Scientist: The site's most distinctive residue is a glutamate near the target's C-terminus, where the nanobody's CDR1 and CDR2 converge. The target is the regulatory protein YeiL from Tissierellia, possibly just one domain.

Target sequence: MKQIFDKEEIRRCLAESDFESCFSFSIKEDVRLYFADKGDNILKEGEKSDGFLYYMVSGRAKLFCSLSNGKTSLLDFLHKDSFIGELELLSVRKTTMGVKALSPCFLLAMPIEKYRSRLLSDACFLQILCMTLAKKEEKRIHAISSTQGFPLANRLAHFVLFAAIDGSYTELNTDASAYLGVSYRHLTQVLGEFTQYGYLKRVQGGYIITNEQALKLLADELNVE

Starting nanobody: EVQLQESGGGLVQAGGSLRLSCAASGSISSYYGVGWYRQAPGKQREVVAVITNRGRPQYVDSVKGRFTISRDNAKNTVYLQMNSLKPEDTAVYYCNVLNKDGLPLAEWGKGTLVTVSS

A model of the two together, with the target as the first chain:
């Protein structure tokens, strides 16, 4: 991840985002801008916090952790207007989970220690953070429930629609199988059937979605209503 | 393996209705669900509607509000009620059961032709 010092670029990213409106006070004095290219680590897993609260202006990223058995657990996808580092702000974690860019990302950042007291007493910020955490919790409840109650094709279709960027699905099979709680072989079998039925088309580096409605129909089985 | 036989197709004018039936040679309740699919000339077979052992029907957007999938487990029969038919609904319609993974079986019936004239 590369820091951008150009004041015009920082001003543009501030204007394009809602980051400033998250706070009742100005952050302009200390705000930083970062760029992460596809595949870059935004946060390296297991390292101590670098002391910044990040906000995604553009791009997509994934949140992950390594399990004791050596497998990687994909925990969430991050997008425009996502916070990164809020758990460290709240003193919930001492070391970071991994965050990796899936596309070119621009991120605004502010120092936590200088602003901690103001952040933790800012009703505007706390309301936004609470809503963010509540939405994340609801998403995790849905993910846990669907793993226990639905066939792999339904869960895989949901995952493909969630993970795809511009109709392109490029997740590693090892990551997807870990997220979905199935064997590598079972995952690749169902991916093959999706290709055979024309839902996906295999290409170099992954798959292209060729029938989004079929995937949506499968994924909609998971909806809680 | 269960065998499926589709019926009820025919020629109908736009705005008309048809009811398709699918007779299964064995118990459909032992499968995860049932579905209706269609294949227009020169196109791939596409899903139209699904009803699972949860009993909640799902439809593709193009048929929502016009088509209704249902089943009668006692008769081992699946139905598709098609209302407000459009020329773009013209296709051979197939039914199938869903396996443990939620996908149709590899074996398909002969299908039933639905032609919607303008």
């Amino acid at each position: 991840m590369k820091q951008i010092f150009d004041k015009e670029e920082i001003r543009r990213c501030l204007a394009e985002s809602d980051f400033e409106s998250c706070f009742s006070f100005s952050i302009k004095e200390d705000v930083r801008l970062y760029f992460a290219d596809k595949g870059d680590n935004i946060l390296k897993e297991g390292e101590k916090s670098d002391g910044f609260l990040y906000y995604m202006v553009s791009g997509r990223a994934k949140l992950f952790c390594s399990l004791s058995n050596g497998k990687t657990s994909l925990l969430d996808f991050l997008h425009k207007d996502s916070f990164i580092g809020e758990l460290e702000l709240l003193s919930v974690r001492k070391t970071t989970m991994g965050v990796k860019a899936l596309s070119p990302c621009f991120l605004l950042a502010m120092p936590i220690e200088k602003y901690r007291s103001r952040l933790l007493s800012d009703a505007c910020f706390l309301q936004i953070l609470c809503m963010t955490l509540a939405k994340k919790e609801e998403k995790r409840i849905h993910a846990i429930s669907s793993t226990q109650g639905f066939p792999l094709a339904n869960r895989l279709a949901h995952f493909v629609l969630f993970a795809a960027i511009d109709g392109s699905y490029t997740e590693l099979n090892t990551d997807a199988s870990a997220y979905l709680g199935v064997s590598y072989r079972h995952l690749t079998q169902v991916l093959g059937e999706f290709t055979q039925y024309g839902y996906l088309k295999r290409v170099q580096g992954g798959y292209i979605i060729t029938n989004e409605q079929a995937l949506k129909l499968l994924a909609d089985e998971l909806n809680v209503e | 393996e269960v065998q499926l036989q589709e019926s009820g197709g025919g020629l109908v004018q736009a705005g008309g209705s048809l009811r398709l039936s699918c007779a299964a040679s064995g118990s459909i309740s032992s499968y995860y669900g049932v579905g209706w699919y269609r294949q227009a000339p020169g196109k791939q077979r596409e899903v139209v509607a699904v009803i699972t052992n949860r009993g909640r029907p799902q439809y593709v957007d193009s048929v929502k509000g016009r088509f209704t999938i249902s089943r009668d487990n006692a008769k081992n029969t699946v139905y598709l009620q098609m209302n407000s038919l459009k020329p773009e609904d013209t296709a051979v319609y197939y039914c199938n059961v869903l396996n443990k993974d939620g996908l149709p079986l590899a074996e398909w019936g002969k299908g039933t032709l639905v032609t919607v004239s303008s």

Colleague: That glutamate is E221, on a mostly helical surface. Numbering runs sequentially along each chain, with no antibody scheme. None of these binders has been made or assayed, so all structures and outcomes are computed. Each mutant is compared with the parent, the best design so far.

Scientist: What does the swap Q58->N do? In the binder's CDR2, Q58 rests against the target's L217 and D220.

Colleague: The modelled interface improves, and this mutant becomes the parent. N58 leaves D220, keeps L217 and hydrogen-bonds to E221, so the shorter amide seems better placed for that carboxylate. In the binder's framework, Q44 also gains a hydrogen bond to the target's Q196 backbone, and V60 settles against L217.

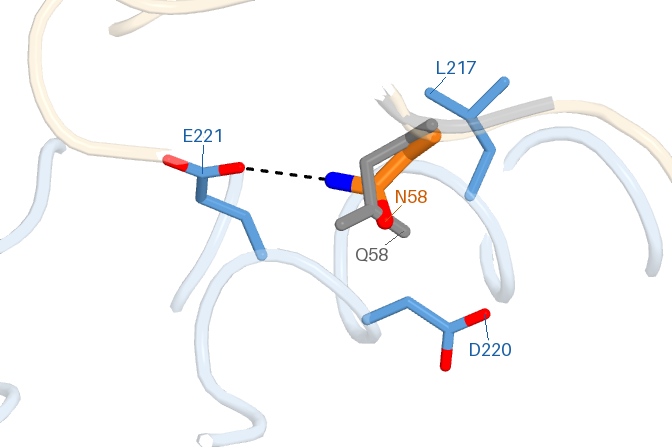
Q58->N beside the target's L217, D220 and E221, with the old side chain gray, the new one orange and target residues blue. Dashes in these pictures mark polar contacts in a single prediction; some don't hold up in repeat predictions, and the text doesn't count them.

Scientist: Also in CDR2, R54 lies against the target's F150 and forms a salt bridge with E221. What about R54->H?

Colleague: Predicted binding is reduced. H54 makes no lasting contact, and the new Q44 and V60 contacts disappear. Histidine is shorter and mostly neutral, so it probably cannot replace arginine's reach and charge.

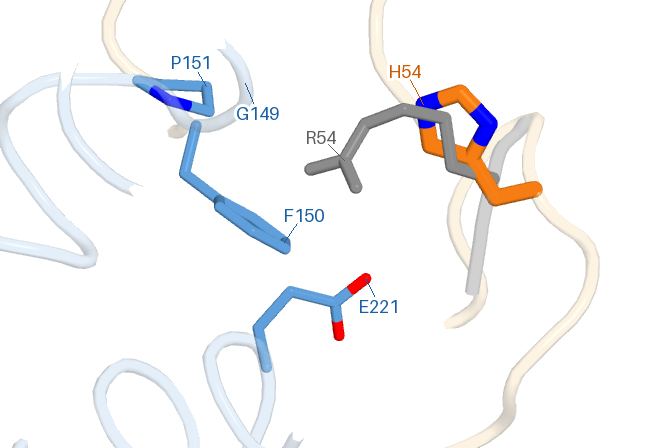
R54->H with the target's G149, F150, P151 and E221.

Scientist: In CDR3, D101 pairs backbone to backbone with the target's A153, and both touches and hydrogen-bonds to H186. How does D101->T fare?

Colleague: The modelled interface deteriorates sharply. With no reliable placement for the binder, there are no new contacts to read. Threonine may be too short for H186, and its branching could disturb the backbone pairing.

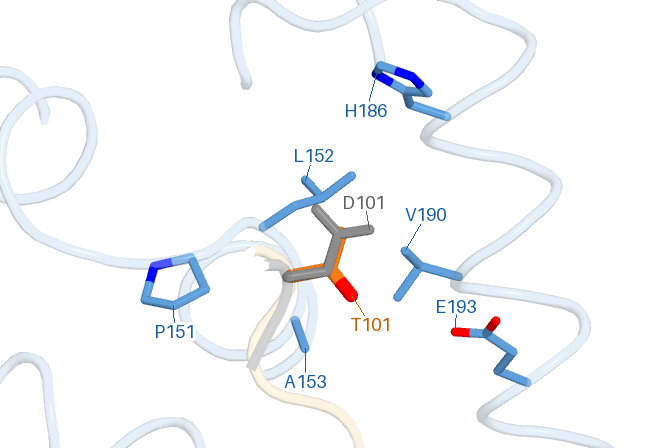
D101->T among the target's P151, L152, A153, H186, V190 and E193.

Scientist: T52, in CDR2, sits against the target's E221 and hydrogen-bonds to it. What happens with T52->I?

Colleague: Predicted binding is greatly reduced, and the arrangement of the complex becomes uncertain. Isoleucine keeps the branching but replaces the hydroxyl with hydrocarbon, which would crowd the carboxylate without offering it a partner.

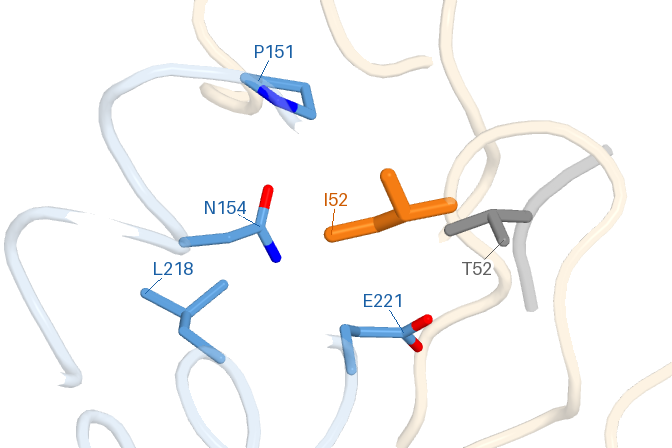
T52->I near the target's P151, N154, L218 and E221.

Scientist: The binder's K100, in CDR3, only grazes the target's P151. And K100->R?

Colleague: Predicted binding is essentially unchanged, so the parent stays. Arginine keeps the positive charge and is just as marginal to P151, apparently finding no use for its extra hydrogen-bond donors.

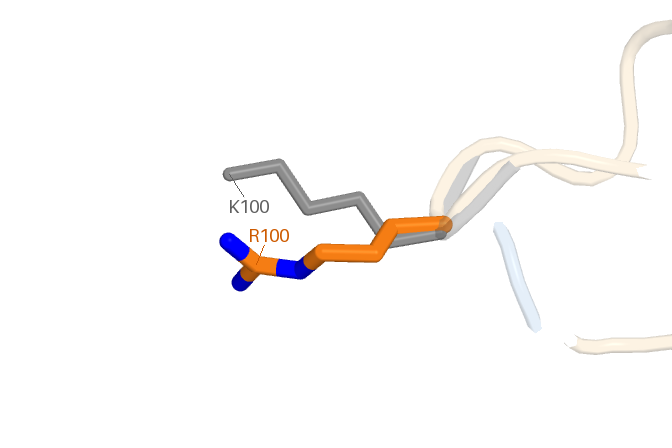
K100->R, with no target residue near enough to draw.

Scientist: Over in CDR1, Y32 leans on the target's P151 and hydrogen-bonds to E221. What comes of Y32->R?

Colleague: A large deterioration of the modelled interface, with no dependable binding orientation. Arginine could in principle pair with the glutamate, but I suspect its flexible chain is a poor substitute for an aromatic ring against proline.

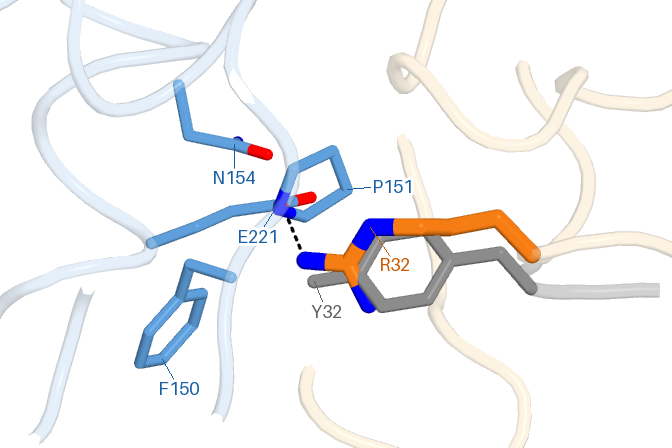
Y32->R beside the target's F150, P151, N154 and E221.

Scientist: Back to the binder's T52, with its contact and hydrogen bond to E221. What does T52->N give?

Colleague: Predicted binding is improved, and N52 is carried forward. It keeps both interactions, while the binder's R56 moves against E221 and R54 leaves F150. Set beside isoleucine, this suggests the position needs a hydrogen-bond donor. The contacts don't clearly explain why asparagine beats threonine.

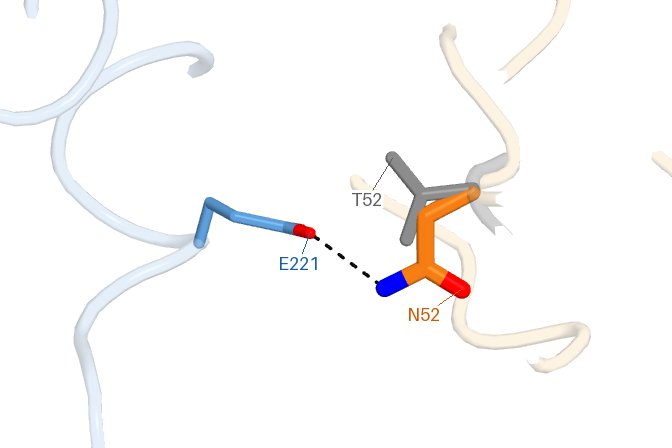
T52->N next to the target's E221.

Scientist: In this parent, the binder's N58 touches L217 and D220 and hydrogen-bonds to E221. How about N58->H?

Colleague: The modelled interface improves, making this mutant the parent. H58 retains those interactions and also lies against E221, although the binder's R56 stops doing so. The ring plausibly covers more of the target's helix while still supplying a donor.

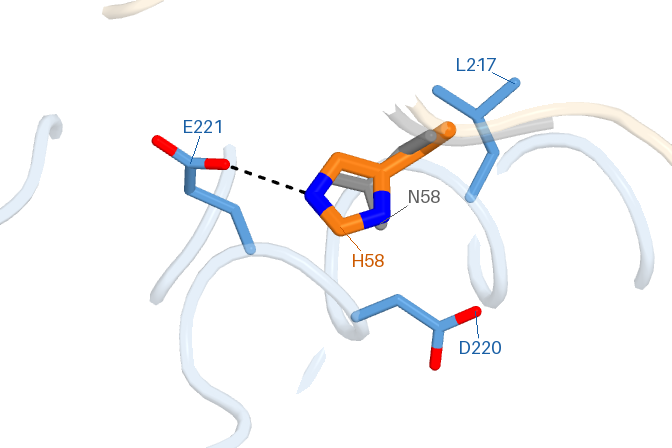
N58->H alongside the target's L217, D220 and E221.

Scientist: P104, in CDR3, sits on the target's Y197. What is the effect of P104->V?

Colleague: Predicted binding is reduced by a wide margin, and no trustworthy complex emerges. Valine is similarly small and nonpolar, so the loss may reflect proline's ring, which both restrains the loop and fits well against aromatic faces.

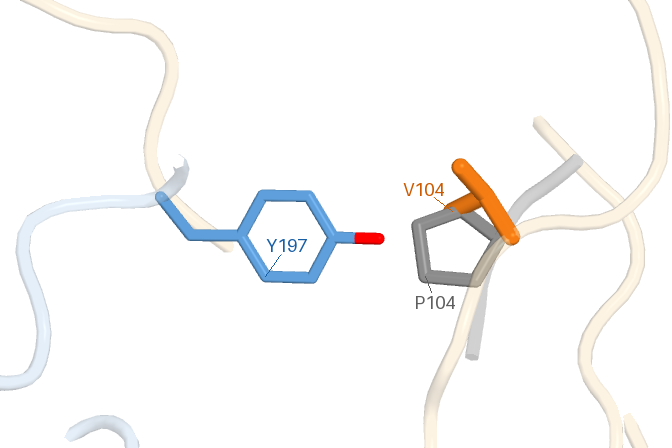
P104->V overlaid on the parent's pose, with the target's Y197.

Scientist: The binder's Y32 now contacts both P151 and E221, still hydrogen-bonding to the latter. What does the swap Y32->F do?

Colleague: The modelled interface deteriorates. F32 touches both residues but has no hydroxyl for the hydrogen bond, and the binder's R56 loses its bond to the E221 backbone. The hydroxyl evidently contributes something that the bare phenyl ring does not replace.

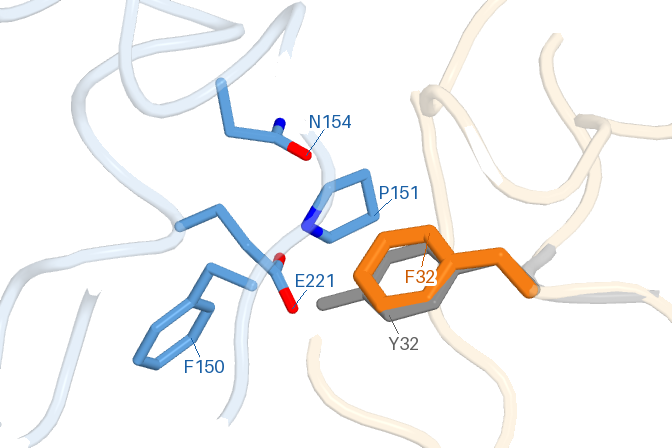
Y32->F with the target's F150, P151, N154 and E221.

Scientist: L103, in CDR3, nestles among the target's A153, V190, E193 and F194. And L103->N?

Colleague: Here predicted binding is severely reduced, leaving the binder's position unresolved. Asparagine has roughly leucine's shape, but this patch is largely hydrophobic. Burying an amide there would probably cost its hydrogen bonds to water with little in return.

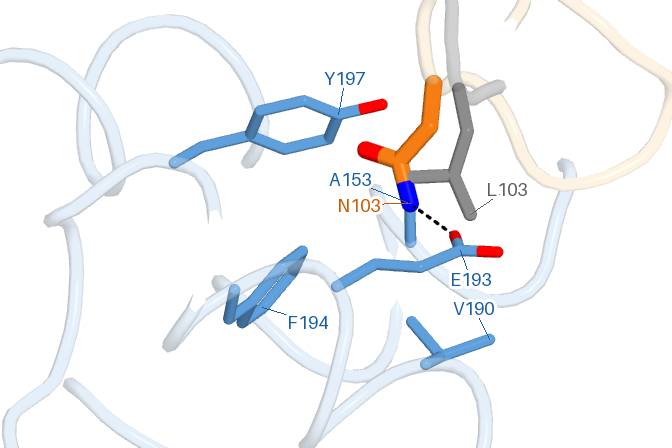
L103->N amid the target's A153, V190, E193, F194 and Y197.

Scientist: What about Y32->W in the binder, again starting from tyrosine's contact with P151 and E221 and its bond to the glutamate?

Colleague: Predicted binding is about the same, and the parent keeps tyrosine. W32 lacks the hydrogen bond but extends its contact from P151 and E221 to the target's F150. The larger ring may compensate, so that bond appears replaceable.

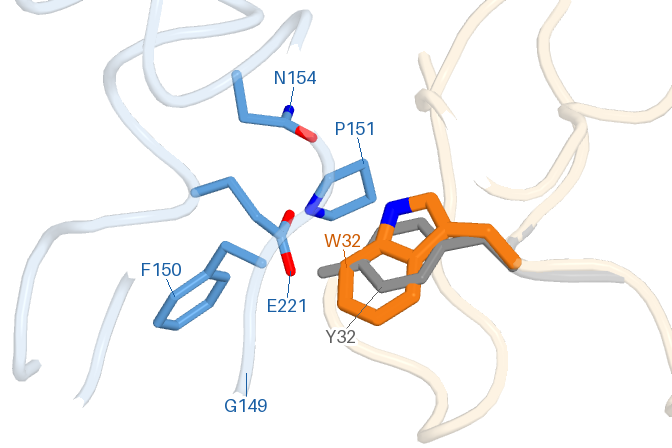
Y32->W near the target's G149, F150, P151, N154 and E221.

Scientist: The binder's K100 still just brushes P151. How does K100->L compare?

Colleague: It leaves predicted binding practically unchanged, and lysine stays. L100 hardly reaches P151 either, and the binder's L103 loses touch with F194. Since charged and nonpolar side chains perform alike, this position seems peripheral.

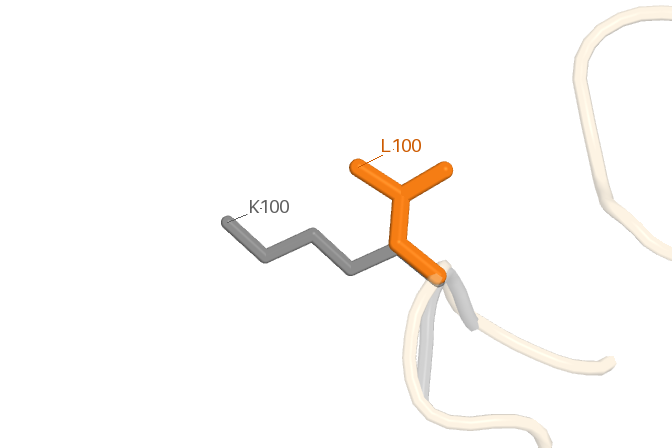
K100->L, with no target residue within drawing range.

Scientist: Take the binder's D101, with its backbone pairing to A153 and its contact and hydrogen bond with H186. What follows from D101->M?

Colleague: The modelled interface deteriorates badly, and the binder has no convincing placement. Methionine is long and flexible where threonine is short and branched, yet both fare poorly. The common loss is the carboxylate, which likely suits H186 and helps position the loop.

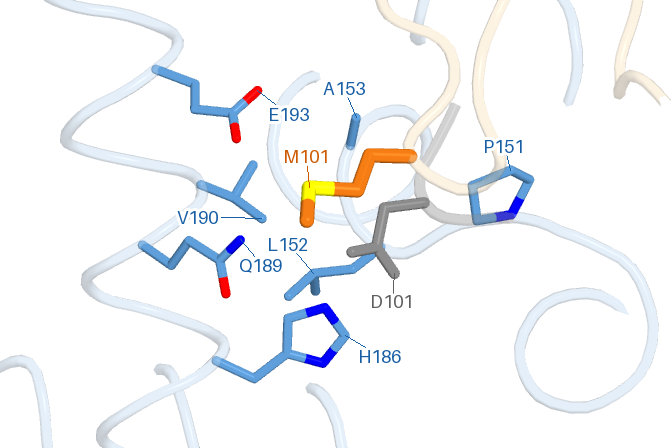
D101->M among the target's P151, L152, A153, H186, Q189, V190 and E193.

Scientist: And Y32->H in the binder, replacing the tyrosine that touches P151 and E221 and bonds to E221?

Colleague: Predicted binding is reduced. H32 keeps only P151, and the binder's R56 again loses its bond to the E221 backbone. The smaller ring seems to provide neither tyrosine's reach to the glutamate nor tryptophan's breadth.

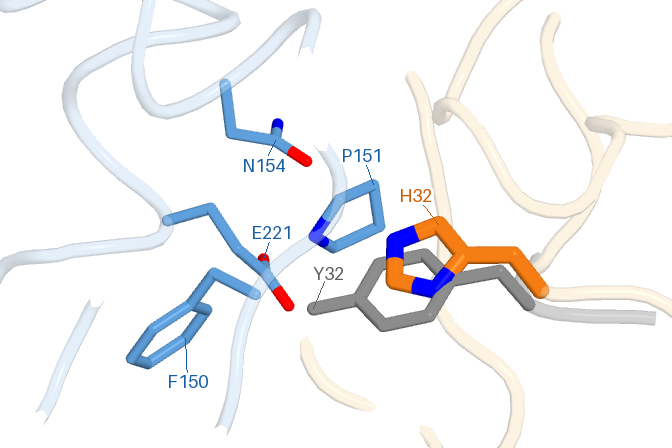
Y32->H beside the target's F150, P151, N154 and E221.

Scientist: Which design comes out best overall?

Colleague: The one carrying T52->N and Q58->H, the latter reached by way of asparagine. Its predicted binding is greatly improved over the start, though confidence in the modelled interface is only moderate.

Final nanobody: EVQLQESGGGLVQAGGSLRLSCAASGSISSYYGVGWYRQAPGKQREVVAVINNRGRPHYVDSVKGRFTISRDNAKNTVYLQMNSLKPEDTAVYYCNVLNKDGLPLAEWGKGTLVTVSS

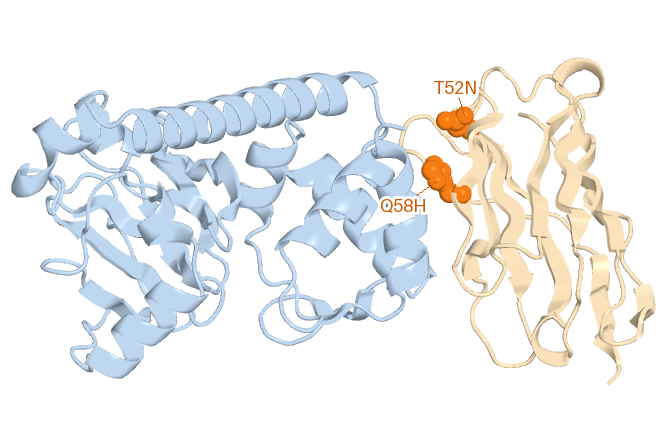
The whole final complex, with the target pale blue, the binder pale orange and side chains that differ from the start as orange spheres.

Scientist: So what does this target want from a binder?

Colleague: The predictions favor hydrogen-bond donors around the target's E221, supplied by the binder's Y32, N52 and H58. Position 32 does best with a large aromatic against P151, either tyrosine or tryptophan. Arginine is preferred to histidine at 54, though it has no steady contact in the final model.

In CDR3, they favor aspartate at 101 for the target's H186, hydrophobic leucine at 103 for the patch around V190 and F194, and proline at 104 against Y197. Position 100 tolerates lysine, arginine or leucine. The binder's V47, V50 and V60 cover the target's L217, while Q44, R56 and D61 add hydrogen bonds, but no mutant probes these directly.

The swaps to avoid, by these predictions, are those that put a nonpolar side chain at 52, a smaller ring or arginine at 32, or a polar amide at 103, and those that remove the carboxylate at 101 or the proline at 104.